The surface this binder covers on MraZ, a transcriptional regulator from Bacillota, is built from helices, strands and the loops between them. Aromatic and aliphatic side chains share it with acidic and basic ones. Across it lies a 65-residue minibinder with two helices. None of the binders described here has been made or assayed, so structures and outcomes alike are computed predictions.

Target sequence: MFIGEHFHTIDSKGRIIVPSKFRDELGDSFIVTKGLDNCLFVYPQNEWKRFEEKLRTLPLTSRDARAFVRLFFSGATECSLDKQGRINLPANLRQHAKIDKEVVTIGVSTRVEIWSKEEWDRYNDSDELSYDAIAEKMVELGI

Starting binder: MTLPERQFVLMMLNFQLASPLKKIIYKRNRGKATAADEERMRKIEAEMEKLEEARRETYAAKQAQ

In silico complex, binder last:
Amino acid sequence: MFIGEHFHTIDSKGRIIVPSKFRDELGDSFIVTKGLDNCLFVYPQNEWKRFEEKLRTLPLTSRDARAFVRLFFSGATECSLDKQGRINLPANLRQHAKIDKEVVTIGVSTRVEIWSKEEWDRYNDSDELSYDAIAEKMVELGI
Amino acid sequence: MTLPERQFVLMMLNFQLASPLKKIIYKRNRGKATAADEERMRKIEAEMEKLEEARRETYAAKQAQ
């Protein structure tokens, strides 16, 4: 389980530190991709491989499924920790997340997310999705 | 619904639950989270884990078939 909020900066070469608390669960190499908002999603290799295999076999007749697959695969990049615990974020991912200098890395239970500080503050000023509507759909699915 | 469709829906619900969770994380780090917020956060985290477990069980059942 990933928990916490960590503030840091990106260097001139596009590198950020990965919080040490996250490194054991992420492993030495993991997948970074575009998030649904202006942020990045980070997945351990084993979780990514499960998604990749299942998503490749979906009949892509659903608009939502196609959009989701496009998002997860179009920007997906394997990142490896260097000896200082840093990763290099490719320019396309930095552009999607609008990362300039200040970076926030958060643990969101099942994944890690990387945000620019500005976008993180802006996101938290906006309205949230209704928990009740989500919970109702979970009940409909037998969860 | 097919097993791949169920896995996709479970994944999307997990992503949607992250929205209210992130709002509480933001408040917590700034010292503004109430006791009610803390309880709600734990509930949301548990629900996200249930969704992830349901996704894994669906995948495992398919592999066994």
């Amino acid at each position: 389980m990933f928990i916490g909020e960590h503030f840091h900066t990106i260097d001139s070469k596009g590198r950020i530190i990965v919080p040490s608390k996250f490194r054991d669960e992420l492993g030495d190499s993991f997948i970074v991709t575009k998030g649904l908002d202006n942020c990045l999603f980070v997945y351990p290799q084993n979780e990514w491989k499960r998604f990749e295999e299942k998503l490749r076999t979906l009949p892509l007749t659903s608009r939502d499924a196609r959009a989701f697959v496009r998002l997860f695969f179009s920007g997906a990049t394997e990142c490896s920790l260097d000896k200082q615990g840093r990763i290099n974020l490719p320019a396309n991912l930095r552009q999607h997340a609008k990362i300039d200098k200040e970076v926030v890395t958060i643990g969101v239970s099942t994944r890690v997310e990387i945000w620019s500080k500005e976008e993180w503050d802006r996101y938290n000023d906006s309205d949230e999705l209704s928990y009740d509507a989500i919970a109702e759909k979970m009940v409909e699915l037998g969860i | 619904m097919t097993l791949p469709e169920r896995q996709f829906v479970l994944m999307m619900l997990n992503f949607q639950l992250a929205s209210p969770l992130k709002k509480i994380i933001y408040k917590r780090n700034r010292g503004k989270a109430t006791a009610a917020d803390e309880e709600r956060m734990r509930k949301i985290e548990a629900e996200m884990e249930k969704l992830e477990e349901a996704r894994r069980e669906t995948y495992a059942a398919k592999q066994a078939q």

Each mutant is compared with the baseline, meaning the best design so far. Mutations always refer to the binder.

## Mutant 1: Y26E

Would Y26E be expected to bind the target better or worse than the starting design?

Result: Worse, by prediction. In the binder's first helix, Y26 rests against target W120, D121 and N124 and hydrogen-bonds to D121. Glutamate removes the ring and would put a negative charge beside that aspartate. Either could hurt, but the mutant cannot be placed reliably on the target, so this is inference. We keep Y26.

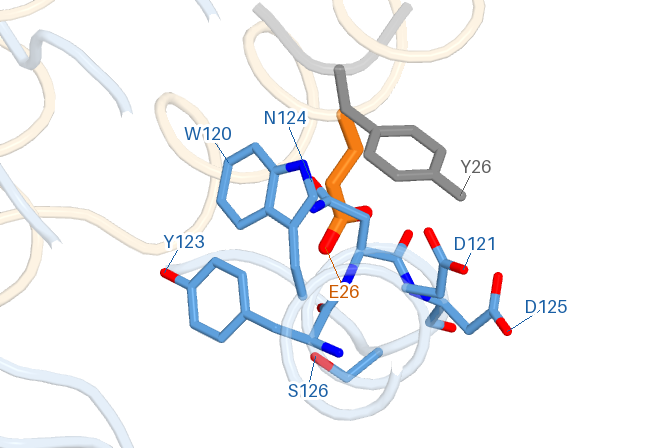
Y26E laid onto the earlier design's pose, with the old side chain gray, the new one orange and target residues, including W120, D121 and N124, blue. Only one of the repeated predictions is pictured each time, with dashes for its possible hydrogen bonds; the text goes by what most predictions agree on, which may be fewer bonds.

## Mutant 2: V9M

Is V9M a weaker or stronger partner for the target?

Result: Stronger, the prediction suggests. Valine and methionine both only graze target L141 from the first helix, so the local contact does not explain the gain. Elsewhere, binder Q7 gains a hydrogen bond to target T57 and binder L13 meets target M138, while binder F15 and Q16 lose some packing. The benefit may be indirect. V9M joins the baseline.

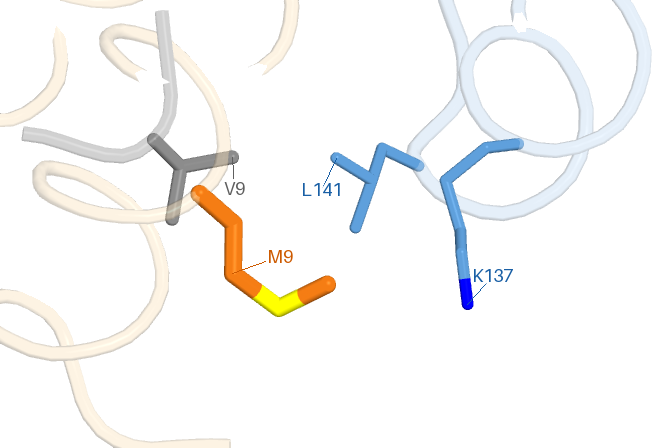
V9M beside target K137 and L141.

## Mutant 3: R56D

Does R56D improve predicted binding?

Result: No, it makes it worse. R56, in the second helix, has no lasting partner on the target, whereas aspartate forms a salt bridge with target K54. That looks attractive, but binder L51 also loses its packing against target I143. Perhaps the new charge pair costs more elsewhere than it earns. The baseline stands.

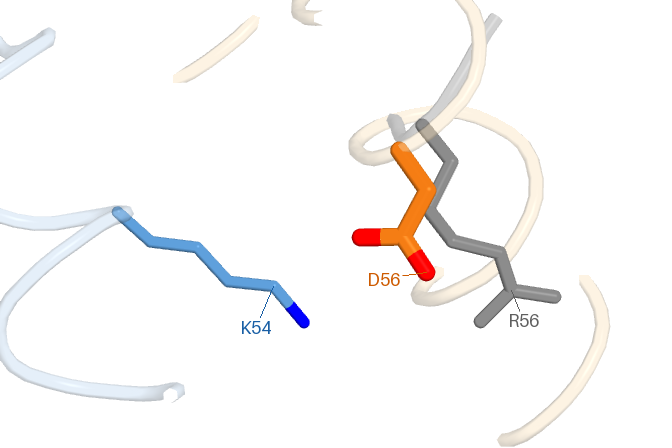
R56D with target K54.

## Mutant 4: E47R

How would you describe the impact of E47R on binding?

Result: Negative, according to the model. From the second helix, E47 hydrogen-bonds to target Y131 and lies against Y131 and M138. Arginine keeps all this and also reaches target A135. However, binder Q7 loses its bond to target T57 and binder L51 parts from target I143, so accommodating the longer side chain may disturb the wider fit. We set it aside.

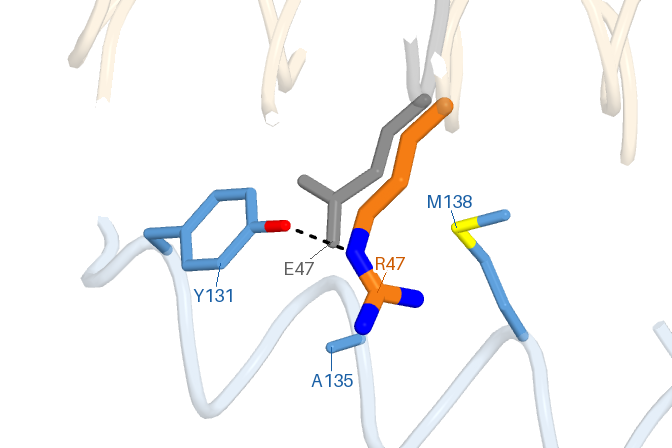
E47R among target Y131, A135 and M138.

## Mutant 5: M1W

In terms of predicted binding, is M1W an improvement or a regression?

Result: A regression. The binder's first residue sits in a loop and leans on target L141, whether it is methionine or tryptophan. The large ring finds no additional partner, though the contacts give no clear reason for the decline. Methionine stays.

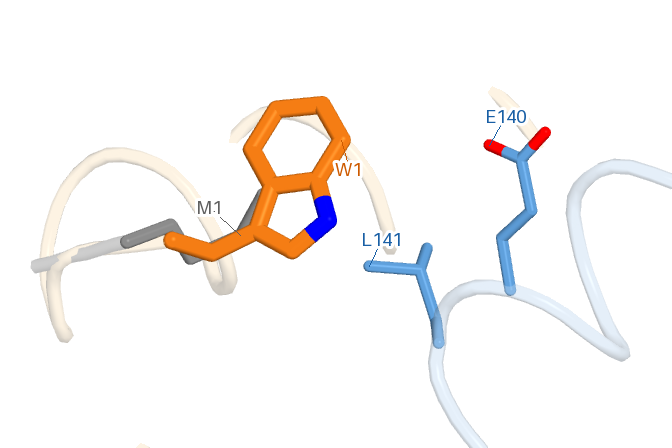
M1W near target E140 and L141.

## Mutant 6: K23Y

If we make K23Y, do we lose affinity?

Result: Yes, predicted affinity falls sharply. K23, in the first helix, hydrogen-bonds to the backbone of target Y123, N124 and S126, where a helix gives way to a loop. A flexible side chain with an ammonium tip suits the carbonyl oxygens exposed at a helix end. Tyrosine probably cannot reproduce that arrangement, and no trustworthy bound structure emerges for it. We keep K23.

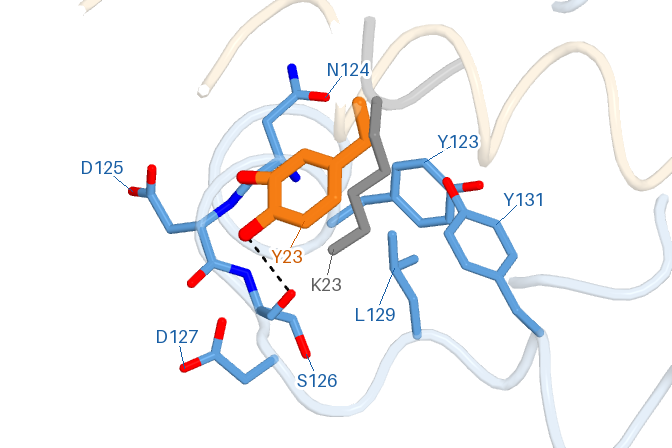
K23Y with the target segment around Y123, N124 and S126.

## Mutant 7: Y26K

Would Y26K bind better or worse than the baseline?

Result: Far worse, as modelled. Tyrosine offers a flat face to target W120 and N124 and a hydrogen bond to D121. Lysine might seem a good match for that aspartate, yet the mutant's position on the target is left uncertain. Since both charges fare poorly here, losing the ring and its hydroxyl is the likelier common cause. Y26 remains.

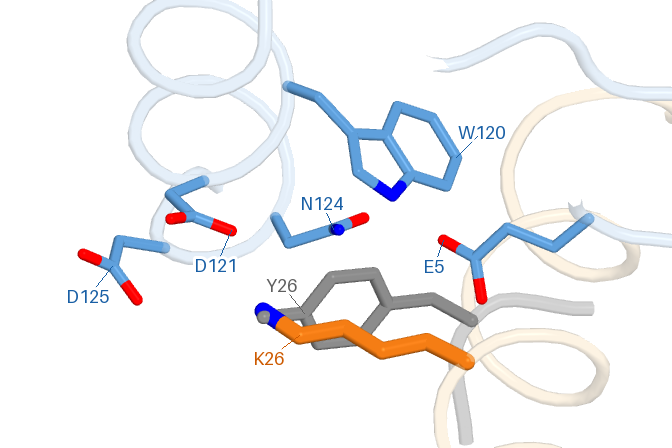
Y26K near target E5, W120, D121 and N124.

## Mutant 8: K22F

Does K22F make a weaker or stronger partner for MraZ?

Result: Weaker, it appears from the prediction. K22 extends from the first helix along target I106, V108, W120 and Y123 and forms salt bridges with D37 and E113. Phenylalanine contacts only target V108 and S109, and the whole binder shifts, separating its M11 from target F68. The site seems to need a positive tip as well as a greasy stem. Lysine stays in the baseline.

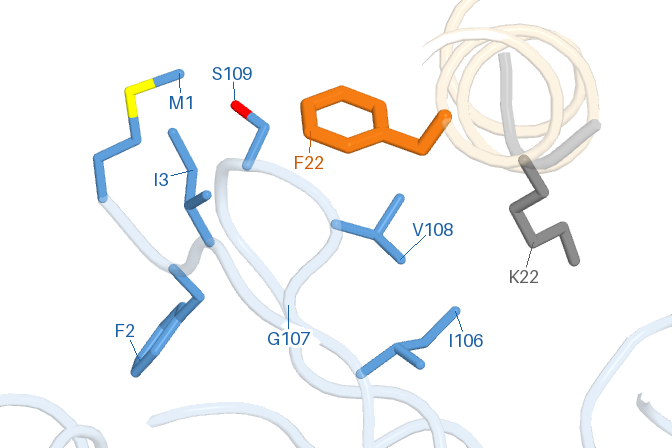
K22F with target I106, V108 and S109.

## Mutant 9: E47G

Does E47G improve binding to the target?

Result: Yes, in the model. Glycine gives up the hydrogen bond and packing with target Y131 and only brushes M138. It is also usually unfavorable within a helix, so neither the contacts nor the usual rules explain this gain. Simply removing the negative charge is not enough, since arginine does that too. E47G is carried forward with V9M.

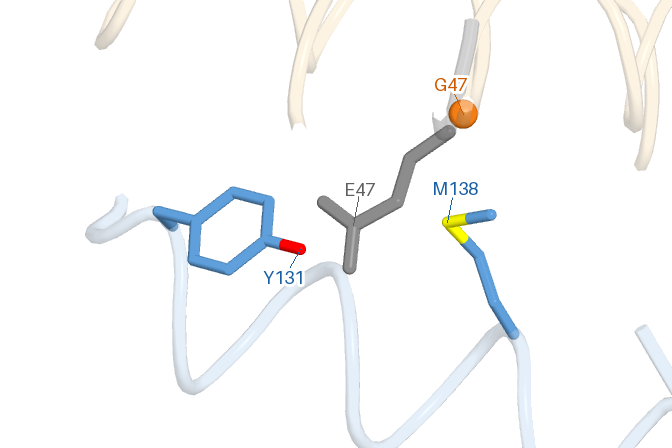
E47G beside target Y131 and M138.

## Mutant 10: R56D

With G47 in place, what impact would you expect R56D to have on binding?

Result: A negative one is predicted. Where arginine has no stable contact, aspartate now pairs with target R50 and K54. Meanwhile binder E52 loses its own salt bridge to target K54, and binder S19 its hydrogen bond to target E128. The binder's neighboring acids may be competing for the same lysine. The baseline is unchanged.

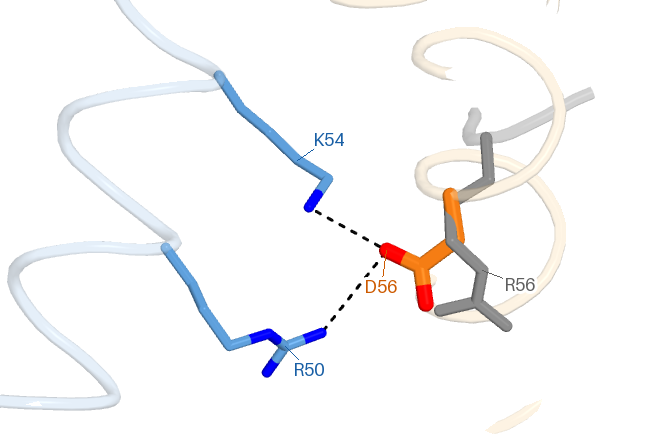
R56D with target R50 and K54.

## Mutant 11: K22T/G47K/L51F/Y59F

Is K22T/G47K/L51F/Y59F an improvement or a regression over the baseline?

Result: A large regression in predicted binding. There is no dependable structure of this complex, so we reason from the old contacts. Threonine lacks the reach and charge that link K22 to target D37 and E113. In the second helix, G47K adds bulk and charge near target M138, L51F enlarges a side chain already against target M138 and I143, and Y59F removes a hydroxyl near target T57. We cannot blame any single mutation, and the set is dropped.

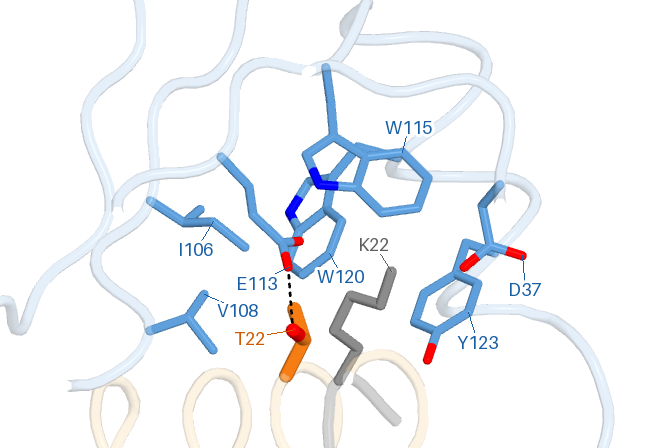
K22T among target residues including D37, E113, W120 and Y123.

## Mutant 12: E45L

If we make E45L, does affinity drop?

Result: No, computed affinity is about the same. E45, in the second helix, makes no consistent contact with the target, while leucine settles against target M1. Binder F8 also picks up target P59. These nonpolar pairings are chemically sensible but apparently add little, and the baseline keeps E45.

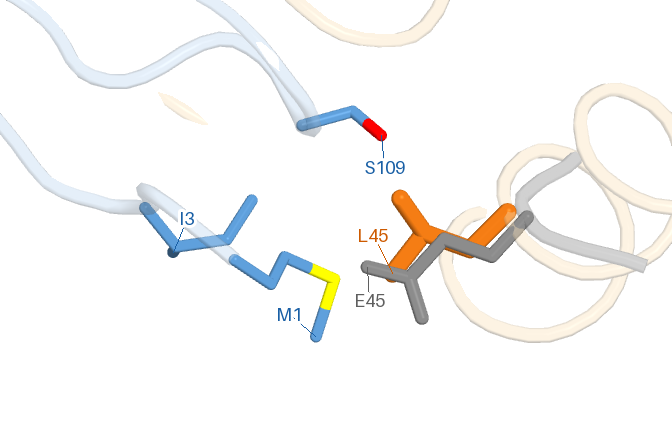
E45L near target M1, I3 and S109.

## Mutant 13: R55Q

Would R55Q bind the target better or worse than the baseline?

Result: Better, by prediction. R55, in the second helix, lies against target K54, bringing positive charges together. Glutamine preserves the packing and replaces that repulsion with a hydrogen bond, a plausible source of the gain. Nearby, the start of the binder's first helix gains contacts with target L58 and P59, although binder M11 loses target F68. R55Q joins V9M/E47G.

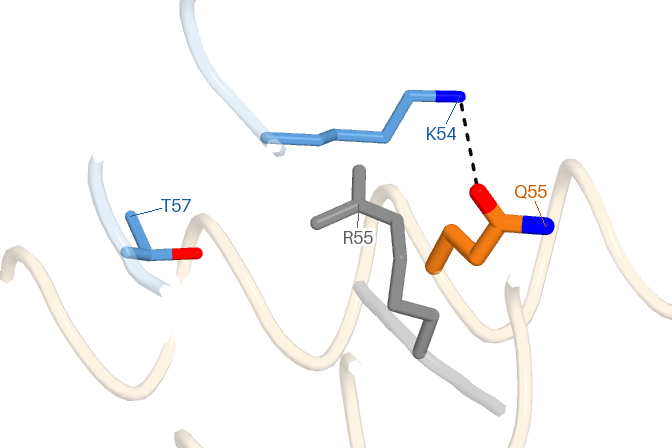
R55Q beside target K54 and T57.

## Mutant 14: R56D

On the baseline carrying Q55, does R56D give a weaker or stronger partner?

Result: Stronger, the model suggests. Aspartate again replaces an unengaged arginine and bridges to target R50 and K54. This time binder E52 keeps target K54 and gains R50, though binder Q55 loses its hydrogen bond. Only R55Q separates this mutant from mutant 10, so the value of D56 depends on its neighbor. Removing R55 may free both acids to engage the target's basic patch. R56D is carried forward.

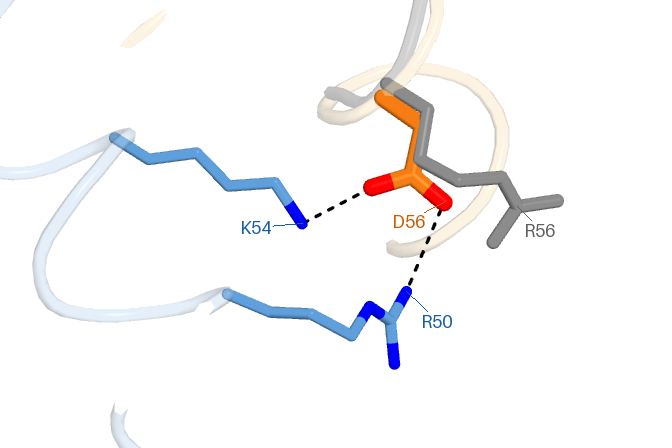
R56D and target residues R50 and K54.

## Mutant 15: E52M

Does E52M improve predicted binding?

Result: No, it is roughly neutral. This second-helix position trades salt bridges with target R50 and K54 for packing against R50. Perhaps that packing compensates, or binder D56 already supplies enough negative charge. The baseline retains E52.

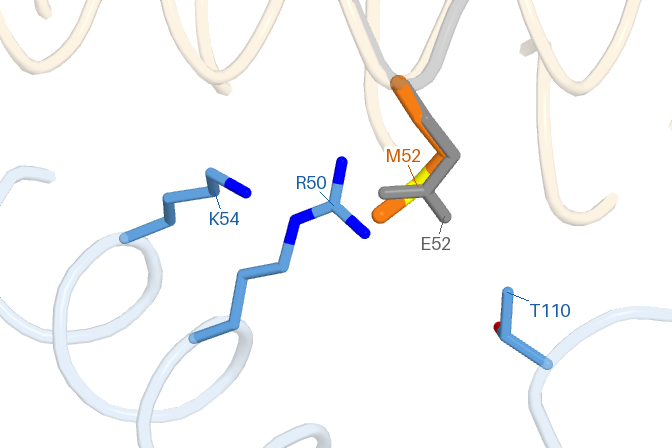
E52M near target R50, K54 and T110.

## Mutant 16: K22R/E45L/E52D/K62L

How would you describe the impact of K22R/E45L/E52D/K62L on binding?

Result: Positive, according to the prediction. Arginine keeps the salt bridge to target E113 and adds one to D37, which lysine lacks in the current baseline. It also meets target W115 and hydrogen-bonds to Y123, as suits a broad, flat cation among acids and rings.

In the second helix, L45 rests on target S109, L62 turns a glancing contact with target T57 into packing, and the shorter D52 gives up the bridges to target R50 and K54. R22 is a tempting explanation, especially as E45L alone is neutral on an earlier baseline, but no mutant isolates it. All four mutations are carried forward.

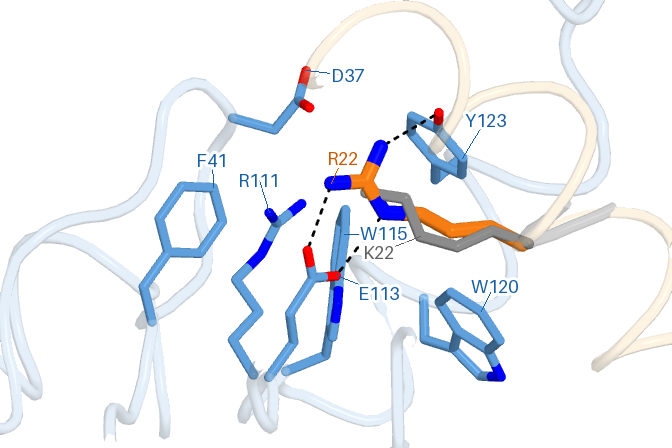
K22R among target residues including D37, E113, W115 and Y123.

## Mutant 17: P4A

For modelled binding, is P4A an improvement or a regression?

Result: Neither; it performs on par. At the start of the first helix, proline and alanine both sit against target P59. A small nonpolar side chain seems sufficient, with no special need for the proline ring. We keep P4.

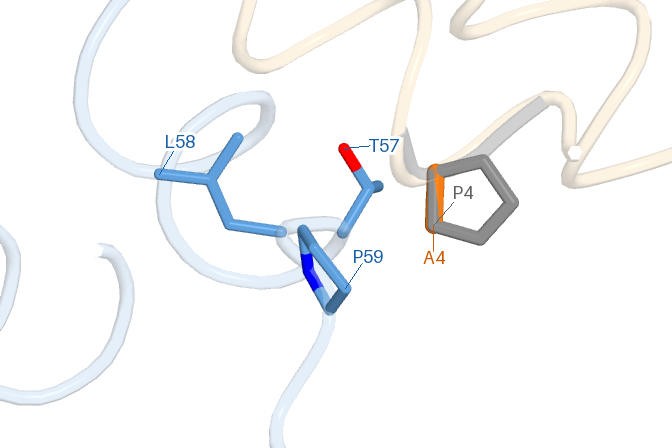
P4A beside target T57, L58 and P59.

## Mutant 18: M41Y

If we make M41Y, do we lose affinity?

Result: No, affinity is expected to hold. Both side chains merely skim target I3 from the second helix, and packing shuffles around binder L21, R22 and I25. Position 41 is probably too peripheral for the ring to matter. The baseline stands.

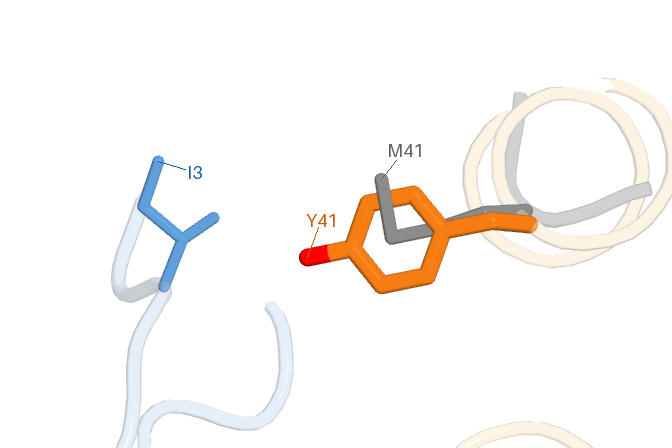
M41Y with target I3.

## What does this target want?

The best design of the series carries V9M/K22R/E45L/E47G/E52D/R55Q/R56D/K62L. It is predicted to bind far better than the start, and its interface is modelled with confidence.

Final binder: MTLPERQFMLMMLNFQLASPLRKIIYKRNRGKATAADEERMRKILAGMEKLDEAQDETYAALQAQ

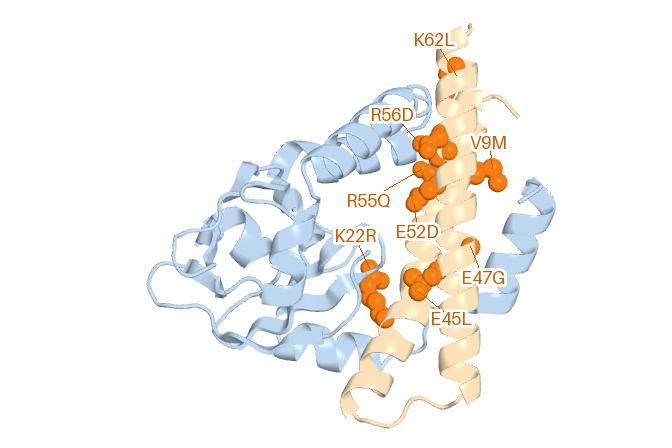
The final complex, with the target pale blue, the binder pale orange and side chains that differ from the start as orange spheres.

The predictions favor a first helix that carries most of the interface. Binder F8, M11, M12 and F15 cover the hydrophobic patch around target F68, while binder L13 and L17 meet the target helix running from Y131 to M138. These roles rest on modelled contacts alone, as no mutant probes them. At binder position 9, methionine is preferred to valine.

Further along that helix, the favored residues are a long cation at 22 for target D37 and E113, lysine at 23 for the target backbone around N124, and tyrosine at 26 for target W120 and D121. Avoid an aromatic replacement at 22 or 23, and either charge at 26.

On the second helix, the predictions favor neutral, polar glutamine at 55 beside target K54, and aspartate at 56 only once that glutamine is present. Glycine is preferred at 47 for reasons the contacts leave open, while binder positions 4, 41, 45 and 52 tolerate the substitutions tried. Avoid adding bulk at 1 or 47, and judge each new salt bridge together with the contacts it displaces.